Interviewer: What is the target?

Designer: The protein component of ribonuclease P, the enzyme that trims precursor tRNA, from Neisseria meningitidis serogroup A. The binder is a nanobody.

Interviewer: Here is the target: MDYRFGRQYRLLKTDDFSSVFAFRNRRSRDLLQVSRSNGNGLDHPRIGLVVGKKTAKRANERNYMKRVIRDWFRLNKNRLPPQDFVVRVRRKFDRATAKQARAELAQLMFGNPATGCRKQA

And the starting nanobody: DVQLQESGGGLVQAGGSLRLSCAASGSVSSFNVMGWWRQAPGKEREFVARINKGGSTILADSVKGRFTISIDSAENTLALQMNRLKPEDTAVYYCFASNSRLYWGQGTQVTVSS

Structure prediction before any mutation:
Amino acid sequence: MDYRFGRQYRLLKTDDFSSVFAFRNRRSRDLLQVSRSNGNGLDHPRIGLVVGKKTAKRANERNYMKRVIRDWFRLNKNRLPPQDFVVRVRRKFDRATAKQARAELAQLMFGNPATGCRKQA
Amino acid sequence: DVQLQESGGGLVQAGGSLRLSCAASGSVSSFNVMGWWRQAPGKEREFVARINKGGSTILADSVKGRFTISIDSAENTLALQMNRLKPEDTAVYYCFASNSRLYWGQGTQVTVSS
Repeated sequence: MDYRFGRQYRLLKTDDFSSVFAFRNRRSRDLLQVSRSNGNGLDHPRIGLVVGKKTAKRANERNYMKRVIRDWFRLNKNRLPPQDFVVRVRRKFDRATAKQARAELAQLMFGNPATGCRKQA
Repeated sequence: DVQLQESGGGLVQAGGSLRLSCAASGSVSSFNVMGWWRQAPGKEREFVARINKGGSTILADSVKGRFTISIDSAENTLALQMNRLKPEDTAVYYCFASNSRLYWGQGTQVTVSS
């Protein structure tokens, strides 16, 4: 891999997730929802993942989805703005639908770079 | 409140050069990173280049060797020198700048004719 994915690119603390959600900048597609900050004070993006048991009860299913999203991020992080992103899985996906999930990631993560988008209360 | 304004776009023949500038209402030294994105008609926006406060740069593979990003402290601007332009470089180019917040310009059109 030409691109490494260390802890510096991950949201690890609960407060990091809460800070992203406080911006109320959220966009959704069929499988995924992406929330993003307005900036992060860094020179690179960070990502946090949310895959709840309501979405997939089996741990291997949740781990598969997390791996797909992290792999996509690792390969694309140098092309993302320096924002914090939280990717939440809305509906379970698997190998048969992973292509759709990656297409949604591109749409949600590369979408309109202009911010100041106000989240409805 | 930071405002970013791009300039220097226009029409140029393939093989030609253009220099884009991005003026900031605040000091360019106050940002941790500045850079350029572009969007061609019917396509998603894509990264072009960025420069961090230390002068380290990253360019998209599609523009490496042709584009150079720099900060002009005297003019308080971010610049993008675009050489050996190709029709596929046709897009609206957006300046961005980031500290604790992320700021975007309104965009400037670059059109490369064959």

Where is the site?

Designer: Mainly on target residues Asn38 to Asp43, a loop, and Asn78 to Gln83, running from helix to strand, plus the loop around Pro113. Numbering is sequential along each chain, not an antibody scheme. Every structure and outcome here is computed, not measured.

Interviewer: Does aspartate in place of the binder's Ser98, in CDR3, impair binding?

Designer: Yes, predicted binding is severely impaired. Serine grazes the target's Pro82, while the mutant has no reliable docking. A charge may be costly beside that nonpolar ring.

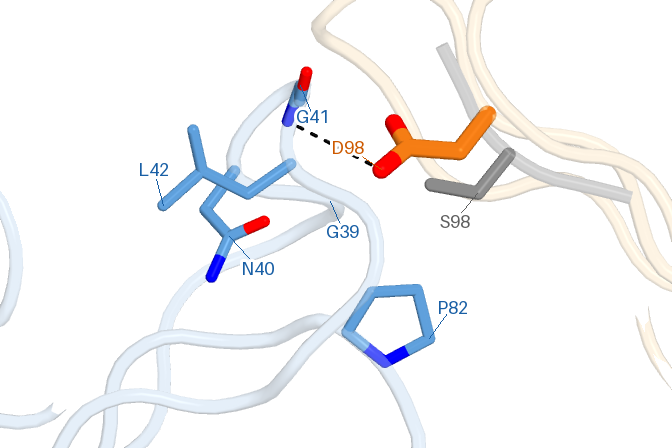
Aspartate in place of Ser98 near target Gly41, Leu42 and Pro82, with old side chains gray, new ones orange and target residues blue. Dashes in these pictures mark polar contacts in a single prediction; the description keeps to bonds found in a majority of the models.

Interviewer: Do lysine in place of Arg50, aspartate in place of Ser100 and phenylalanine in place of Leu102 do anything to binding?

Designer: Yes, they are predicted to weaken it. Arg50, in CDR2, hydrogen-bonds to the target's Asp43 backbone; in CDR3, Ser100 skims the Gly39 loop and Leu102 rests against Pro82 and Gln83. The mutant's placement is uncertain, and no single replacement can be blamed.

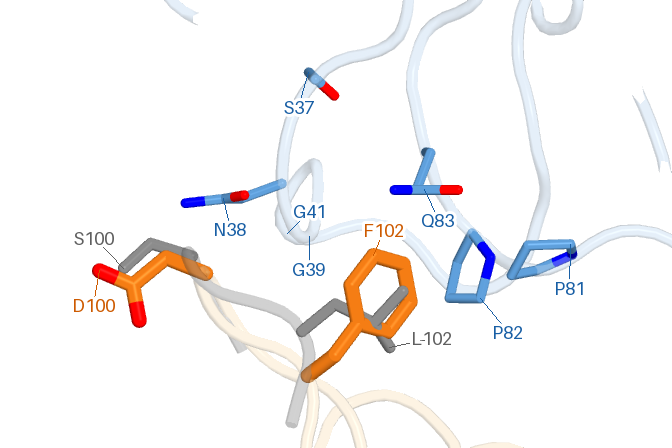
Phenylalanine in place of Leu102 and aspartate in place of Ser100, near target Gly39, Pro82 and Gln83.

Interviewer: With isoleucine in place of Asn32 and arginine in place of Ser100, is the mutant a stronger binder?

Designer: Yes, stronger in the prediction, and it becomes the running best. Position 32, in CDR1, trades a hydrogen bond to the target's Gly41 backbone for packing against Gly41 and Asp43. Arg100 only brushes the loop. The packing may help, but the replacements come together.

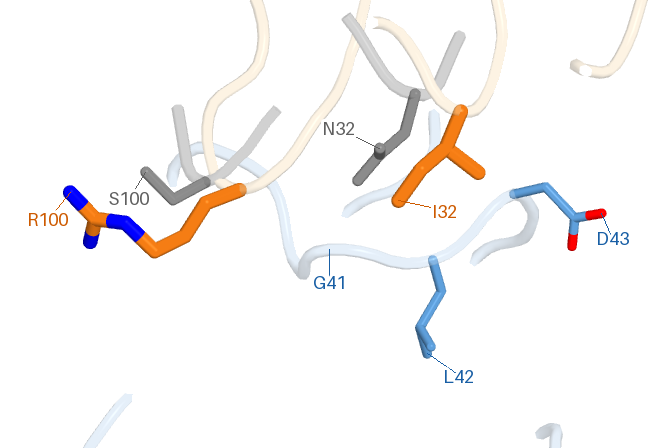
Isoleucine in place of Asn32 and arginine in place of Ser100, with target Gly41, Leu42 and Asp43.

Interviewer: Does alanine in place of Leu102 favour binding or disfavour it?

Designer: The model disfavours it. Alanine gains a backbone hydrogen bond to the target's Asn38 but gives up Pro82 and Gln83, and the binder's Asn52 loses Asp43. A methyl group is probably too short to reach across.

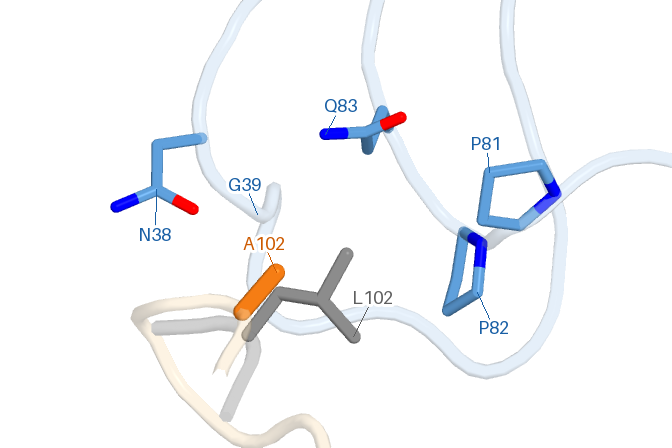
Alanine in place of Leu102, near target Asn38, Pro82 and Gln83.

Interviewer: Should threonine in place of Ser98, with lysine in place of Arg100, count as a gain of binding?

Designer: No, it loses predicted binding. Threonine sits more firmly against the target's Pro82, and lysine stays peripheral, as arginine was. These contacts don't explain the loss.

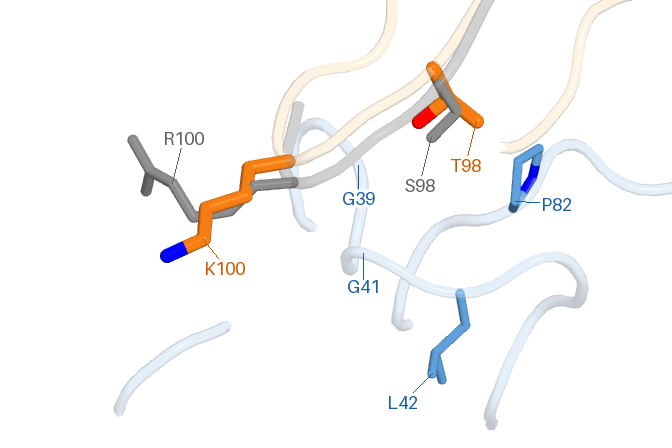
Lysine in place of Arg100 and threonine in place of Ser98, near target Gly41, Leu42 and Pro82.

Interviewer: How would you categorise methionine in place of Arg50 with serine in place of Asn99?

Designer: Sharply affinity-reducing, by prediction, with no dependable complex. Methionine cannot make Arg50's hydrogen bond to the target's Asp43, and Asn99, in CDR3, pairs backbone to backbone with Gly41. Either replacement could be responsible.

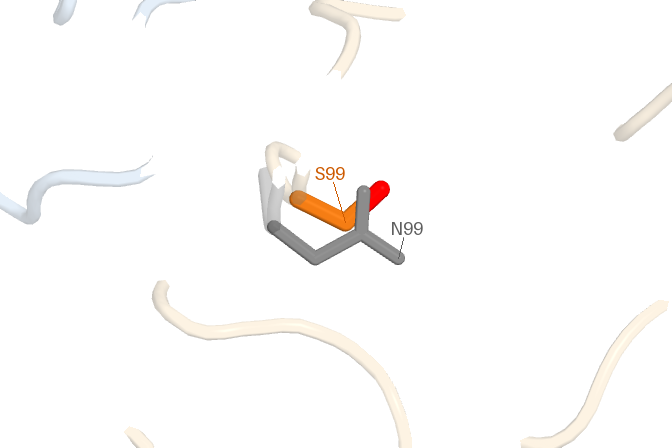
Serine in place of Asn99, with no target residue close enough to draw.

Interviewer: Do proline in place of Ile32, isoleucine in place of Val33 and phenylalanine in place of Leu59 impair binding?

Designer: Yes, predicted binding falls steeply, with no settled arrangement. The original CDR1 pair lies against the target's Gly41, Asp43 and Pro82; Leu59, in CDR2, hardly reaches Met1. Proline might distort CDR1, though it isn't tested alone.

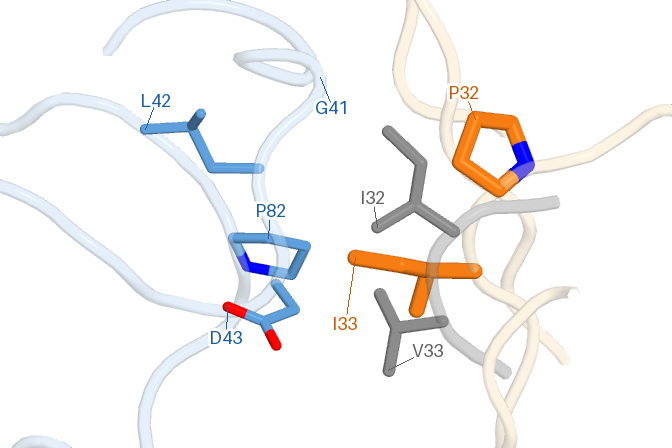
Isoleucine in place of Val33 and proline in place of Ile32, near target Gly41, Asp43 and Pro82.

Interviewer: Does isoleucine in place of Asn99 do anything by itself?

Designer: Yes, it greatly weakens predicted binding, leaving no trustworthy docking. The bond to the target's Gly41 uses the backbone, so asparagine perhaps supports a loop shape that a branched side chain resists.

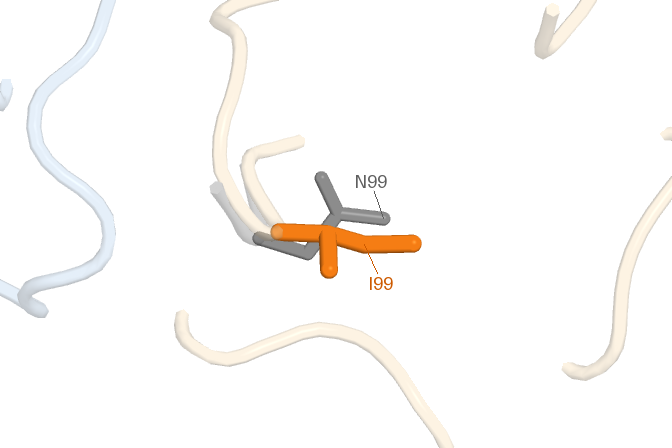
Isoleucine in place of Asn99, with no target residue near enough to show.

Interviewer: Does asparagine in place of Arg100 make a stronger binder than the running best?

Designer: No, it is predicted to be equivalent, so arginine stays. Both just skim the target from Asn38 to Gly41, suggesting the positive charge is dispensable.

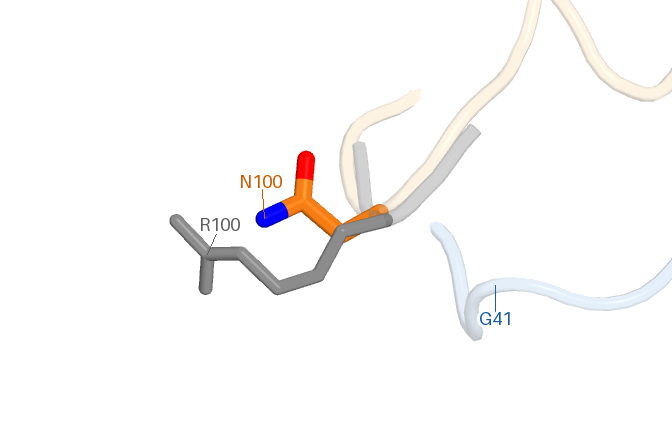
Asparagine in place of Arg100, beside target Gly41.

Interviewer: Is histidine in place of Arg100 favourable or unfavourable?

Designer: Neither, the prediction suggests. The ring makes the same glancing contact with the target loop, and arginine again stays.

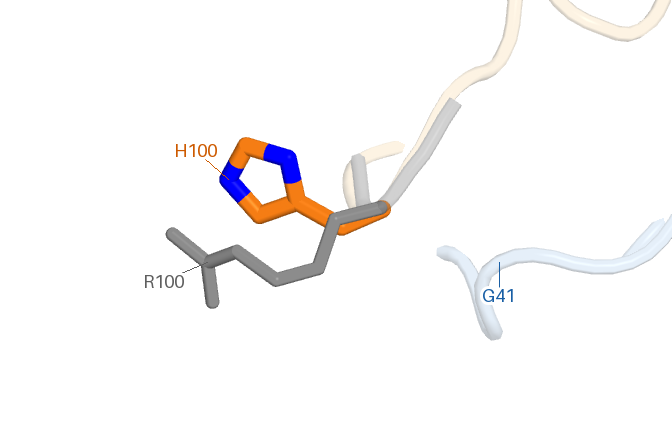
Histidine in place of Arg100, beside target Gly41.

Interviewer: Is asparagine in place of Ile32, with arginine in place of Ile58, a gain-of-binding mutant?

Designer: No, it is expected to lose binding. Asn32 swaps packing for its old hydrogen bond to the target's Gly41, Arg58 in CDR2 scarcely meets Asn78, and the binder's Arg50 loses its bond to Asp43. That fits a nonpolar preference at 32 without proving it.

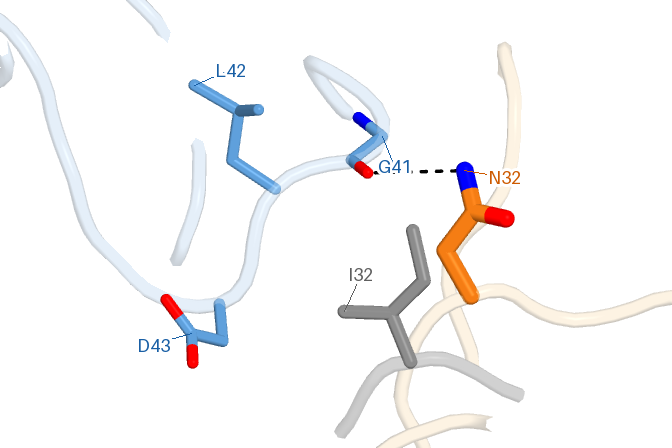
Asparagine in place of Ile32, near target Gly41, Leu42 and Asp43.

Interviewer: Which category suits leucine in place of Asn52, in CDR2?

Designer: Affinity-reducing, as modelled. Leucine still touches the target's Asp43 but cannot hydrogen-bond to it, and the binder's Arg50 loses its bond too. That carboxylate seems to need a polar partner.

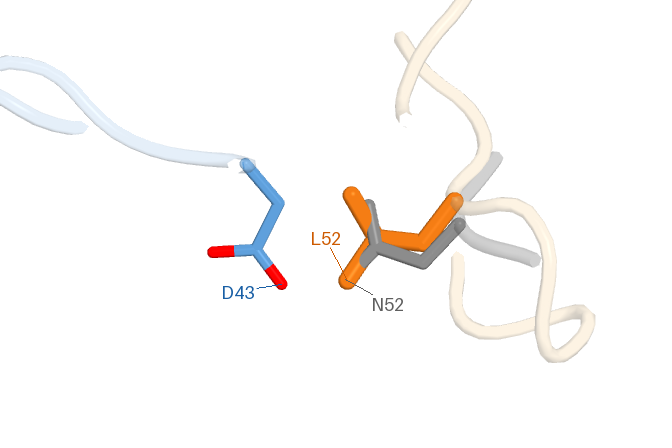
Leucine in place of Asn52, beside target Asp43.

Interviewer: Does threonine in place of Arg101, in CDR3, impair binding?

Designer: No, it improves predicted binding and joins the running best. Both side chains only graze the target's Asn38 and Gly39, while the binder's Ile32 gains contact with Leu42. The local contacts offer no clear reason.

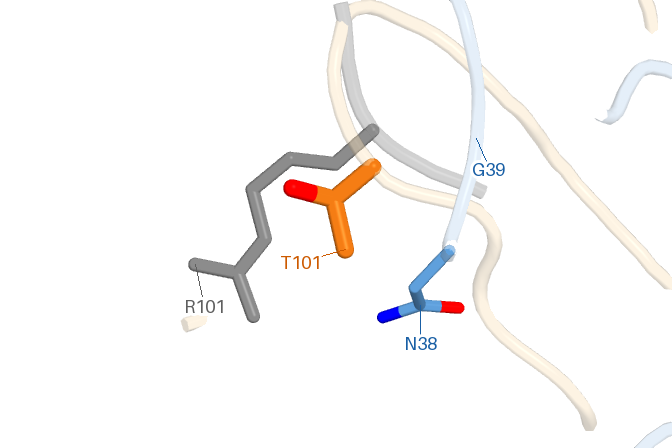
Threonine in place of Arg101, near target Asn38 and Gly39.

Interviewer: Do asparagine in place of Arg50 and tyrosine in place of Arg100 affect binding?

Designer: Yes, the prediction is much weaker. Arg50 by now only brushes the target around Asp43 and Asn78, and the shorter asparagine keeps no lasting contact. Tyrosine leans on Gly41, while the binder's Trp104 loses Pro113. The two effects can't be separated.

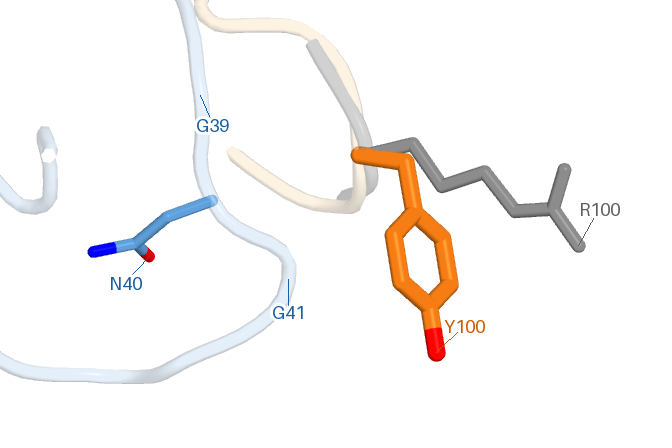
Tyrosine in place of Arg100, near target Gly39, Asn40 and Gly41.

Interviewer: Do asparagine in place of Ile32, aspartate in place of Arg100 and glycine in place of Leu102 beat the running best?

Designer: No, this mutant is predicted to be far weaker, with no convincing placement. It removes the nonpolar side chains covering the target's Leu42 and Pro82 and adds a negative charge; any of these could matter.

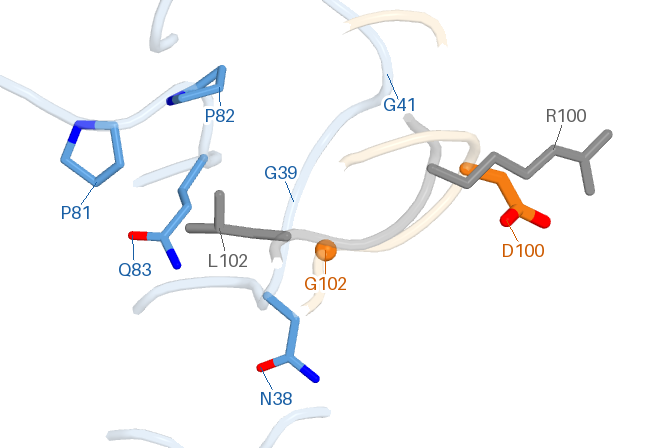
Glycine in place of Leu102 and aspartate in place of Arg100, near target Gly41, Pro82 and Gln83.

Interviewer: Does asparagine in place of Leu102 favour or disfavour binding?

Designer: It favours predicted binding and is carried forward. Leucine lay against the target's Pro82 and Gln83; asparagine contacts Asn38 and Gly39 and hydrogen-bonds to the Pro82 backbone. Unlike alanine, it bridges both stretches, which may outweigh some packing lost elsewhere.

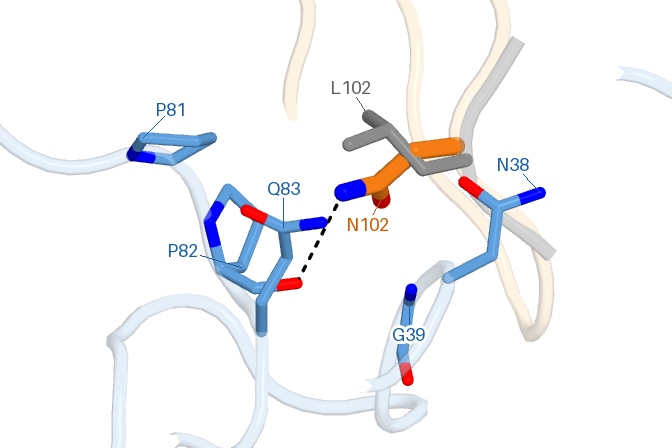
Asparagine in place of Leu102, near target Asn38, Gly39 and Pro82.

Interviewer: Does aspartate in place of Asn99, with glycine in place of Asn102, gain binding?

Designer: No, the predicted loss is large. Asp99 keeps the backbone bond to the target's Gly41. Glycine bonds to Asn38 but drops Pro82, and the binder's Asn52 loses its bond to Asp43. The broken bridge or the added charge could be the cause.

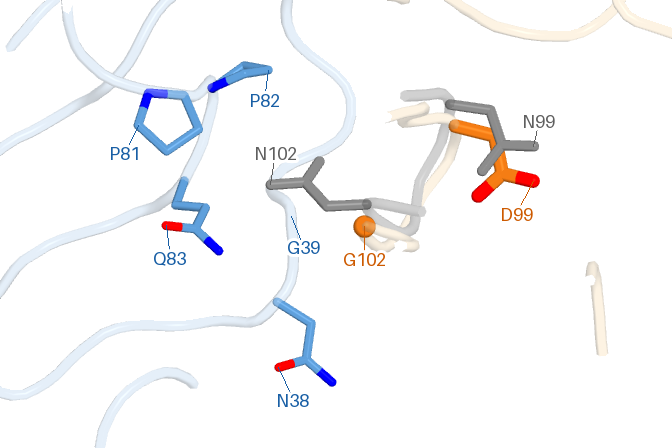
Glycine in place of Asn102 and aspartate in place of Asn99, near target Asn38, Gly39 and Pro82.

Interviewer: How do you categorise methionine in place of Ile32, leucine in place of Val33 and lysine in place of Arg50?

Designer: Affinity-enhancing, by prediction, and all three are kept. Methionine lies against the target's Leu42 and Asp43, where isoleucine met Gly41 and Asp43. Leucine regains Pro82, which valine had lost. Lysine hydrogen-bonds to the Asn78 backbone, which arginine only brushed. Credit can't be divided, and Lys50 also appeared in a weaker mutant.

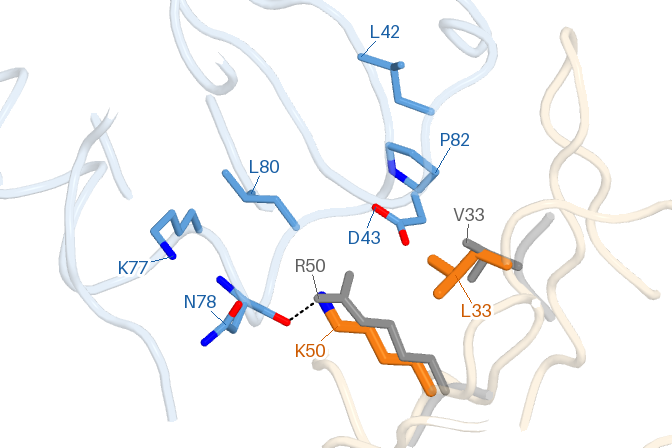
Lysine in place of Arg50 and leucine in place of Val33, near target Asp43, Asn78 and Pro82.

Interviewer: Which design is best overall?

Designer: That last mutant, predicted to bind far better than the start, with a confidently modelled interface: DVQLQESGGGLVQAGGSLRLSCAASGSVSSFMLMGWWRQAPGKEREFVAKINKGGSTILADSVKGRFTISIDSAENTLALQMNRLKPEDTAVYYCFASNRTNYWGQGTQVTVSS

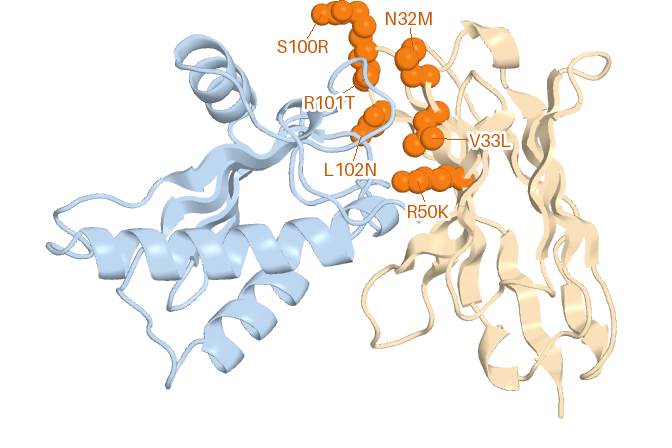
The final complex, target pale blue and binder pale orange, with side chains that differ from the start as orange spheres.

Interviewer: What does this target want from a binder?

Designer: The predictions favour nonpolar side chains at binder positions 32 and 33, over the target's Leu42, Asp43 and Pro82. They favour asparagine at 52 for Asp43, at 99 against Gly41, and at 102 bridging Asn38 and Pro82. Position 50 seems suited to a long hydrogen-bond donor, and threonine beats arginine at 101. The binder's Trp37, Phe47, Phe96 and Trp104 cover the target's Arg79, Pro81, Pro82 and Pro113, though replacing them is untested. Position 100 accepts arginine, asparagine or histidine.

The predictions argue against aspartate at 98, leucine at 52, isoleucine at 99 and alanine at 102. Aspartate at 99 or 100 and glycine at 102 also look unfavourable, but appear only alongside other replacements.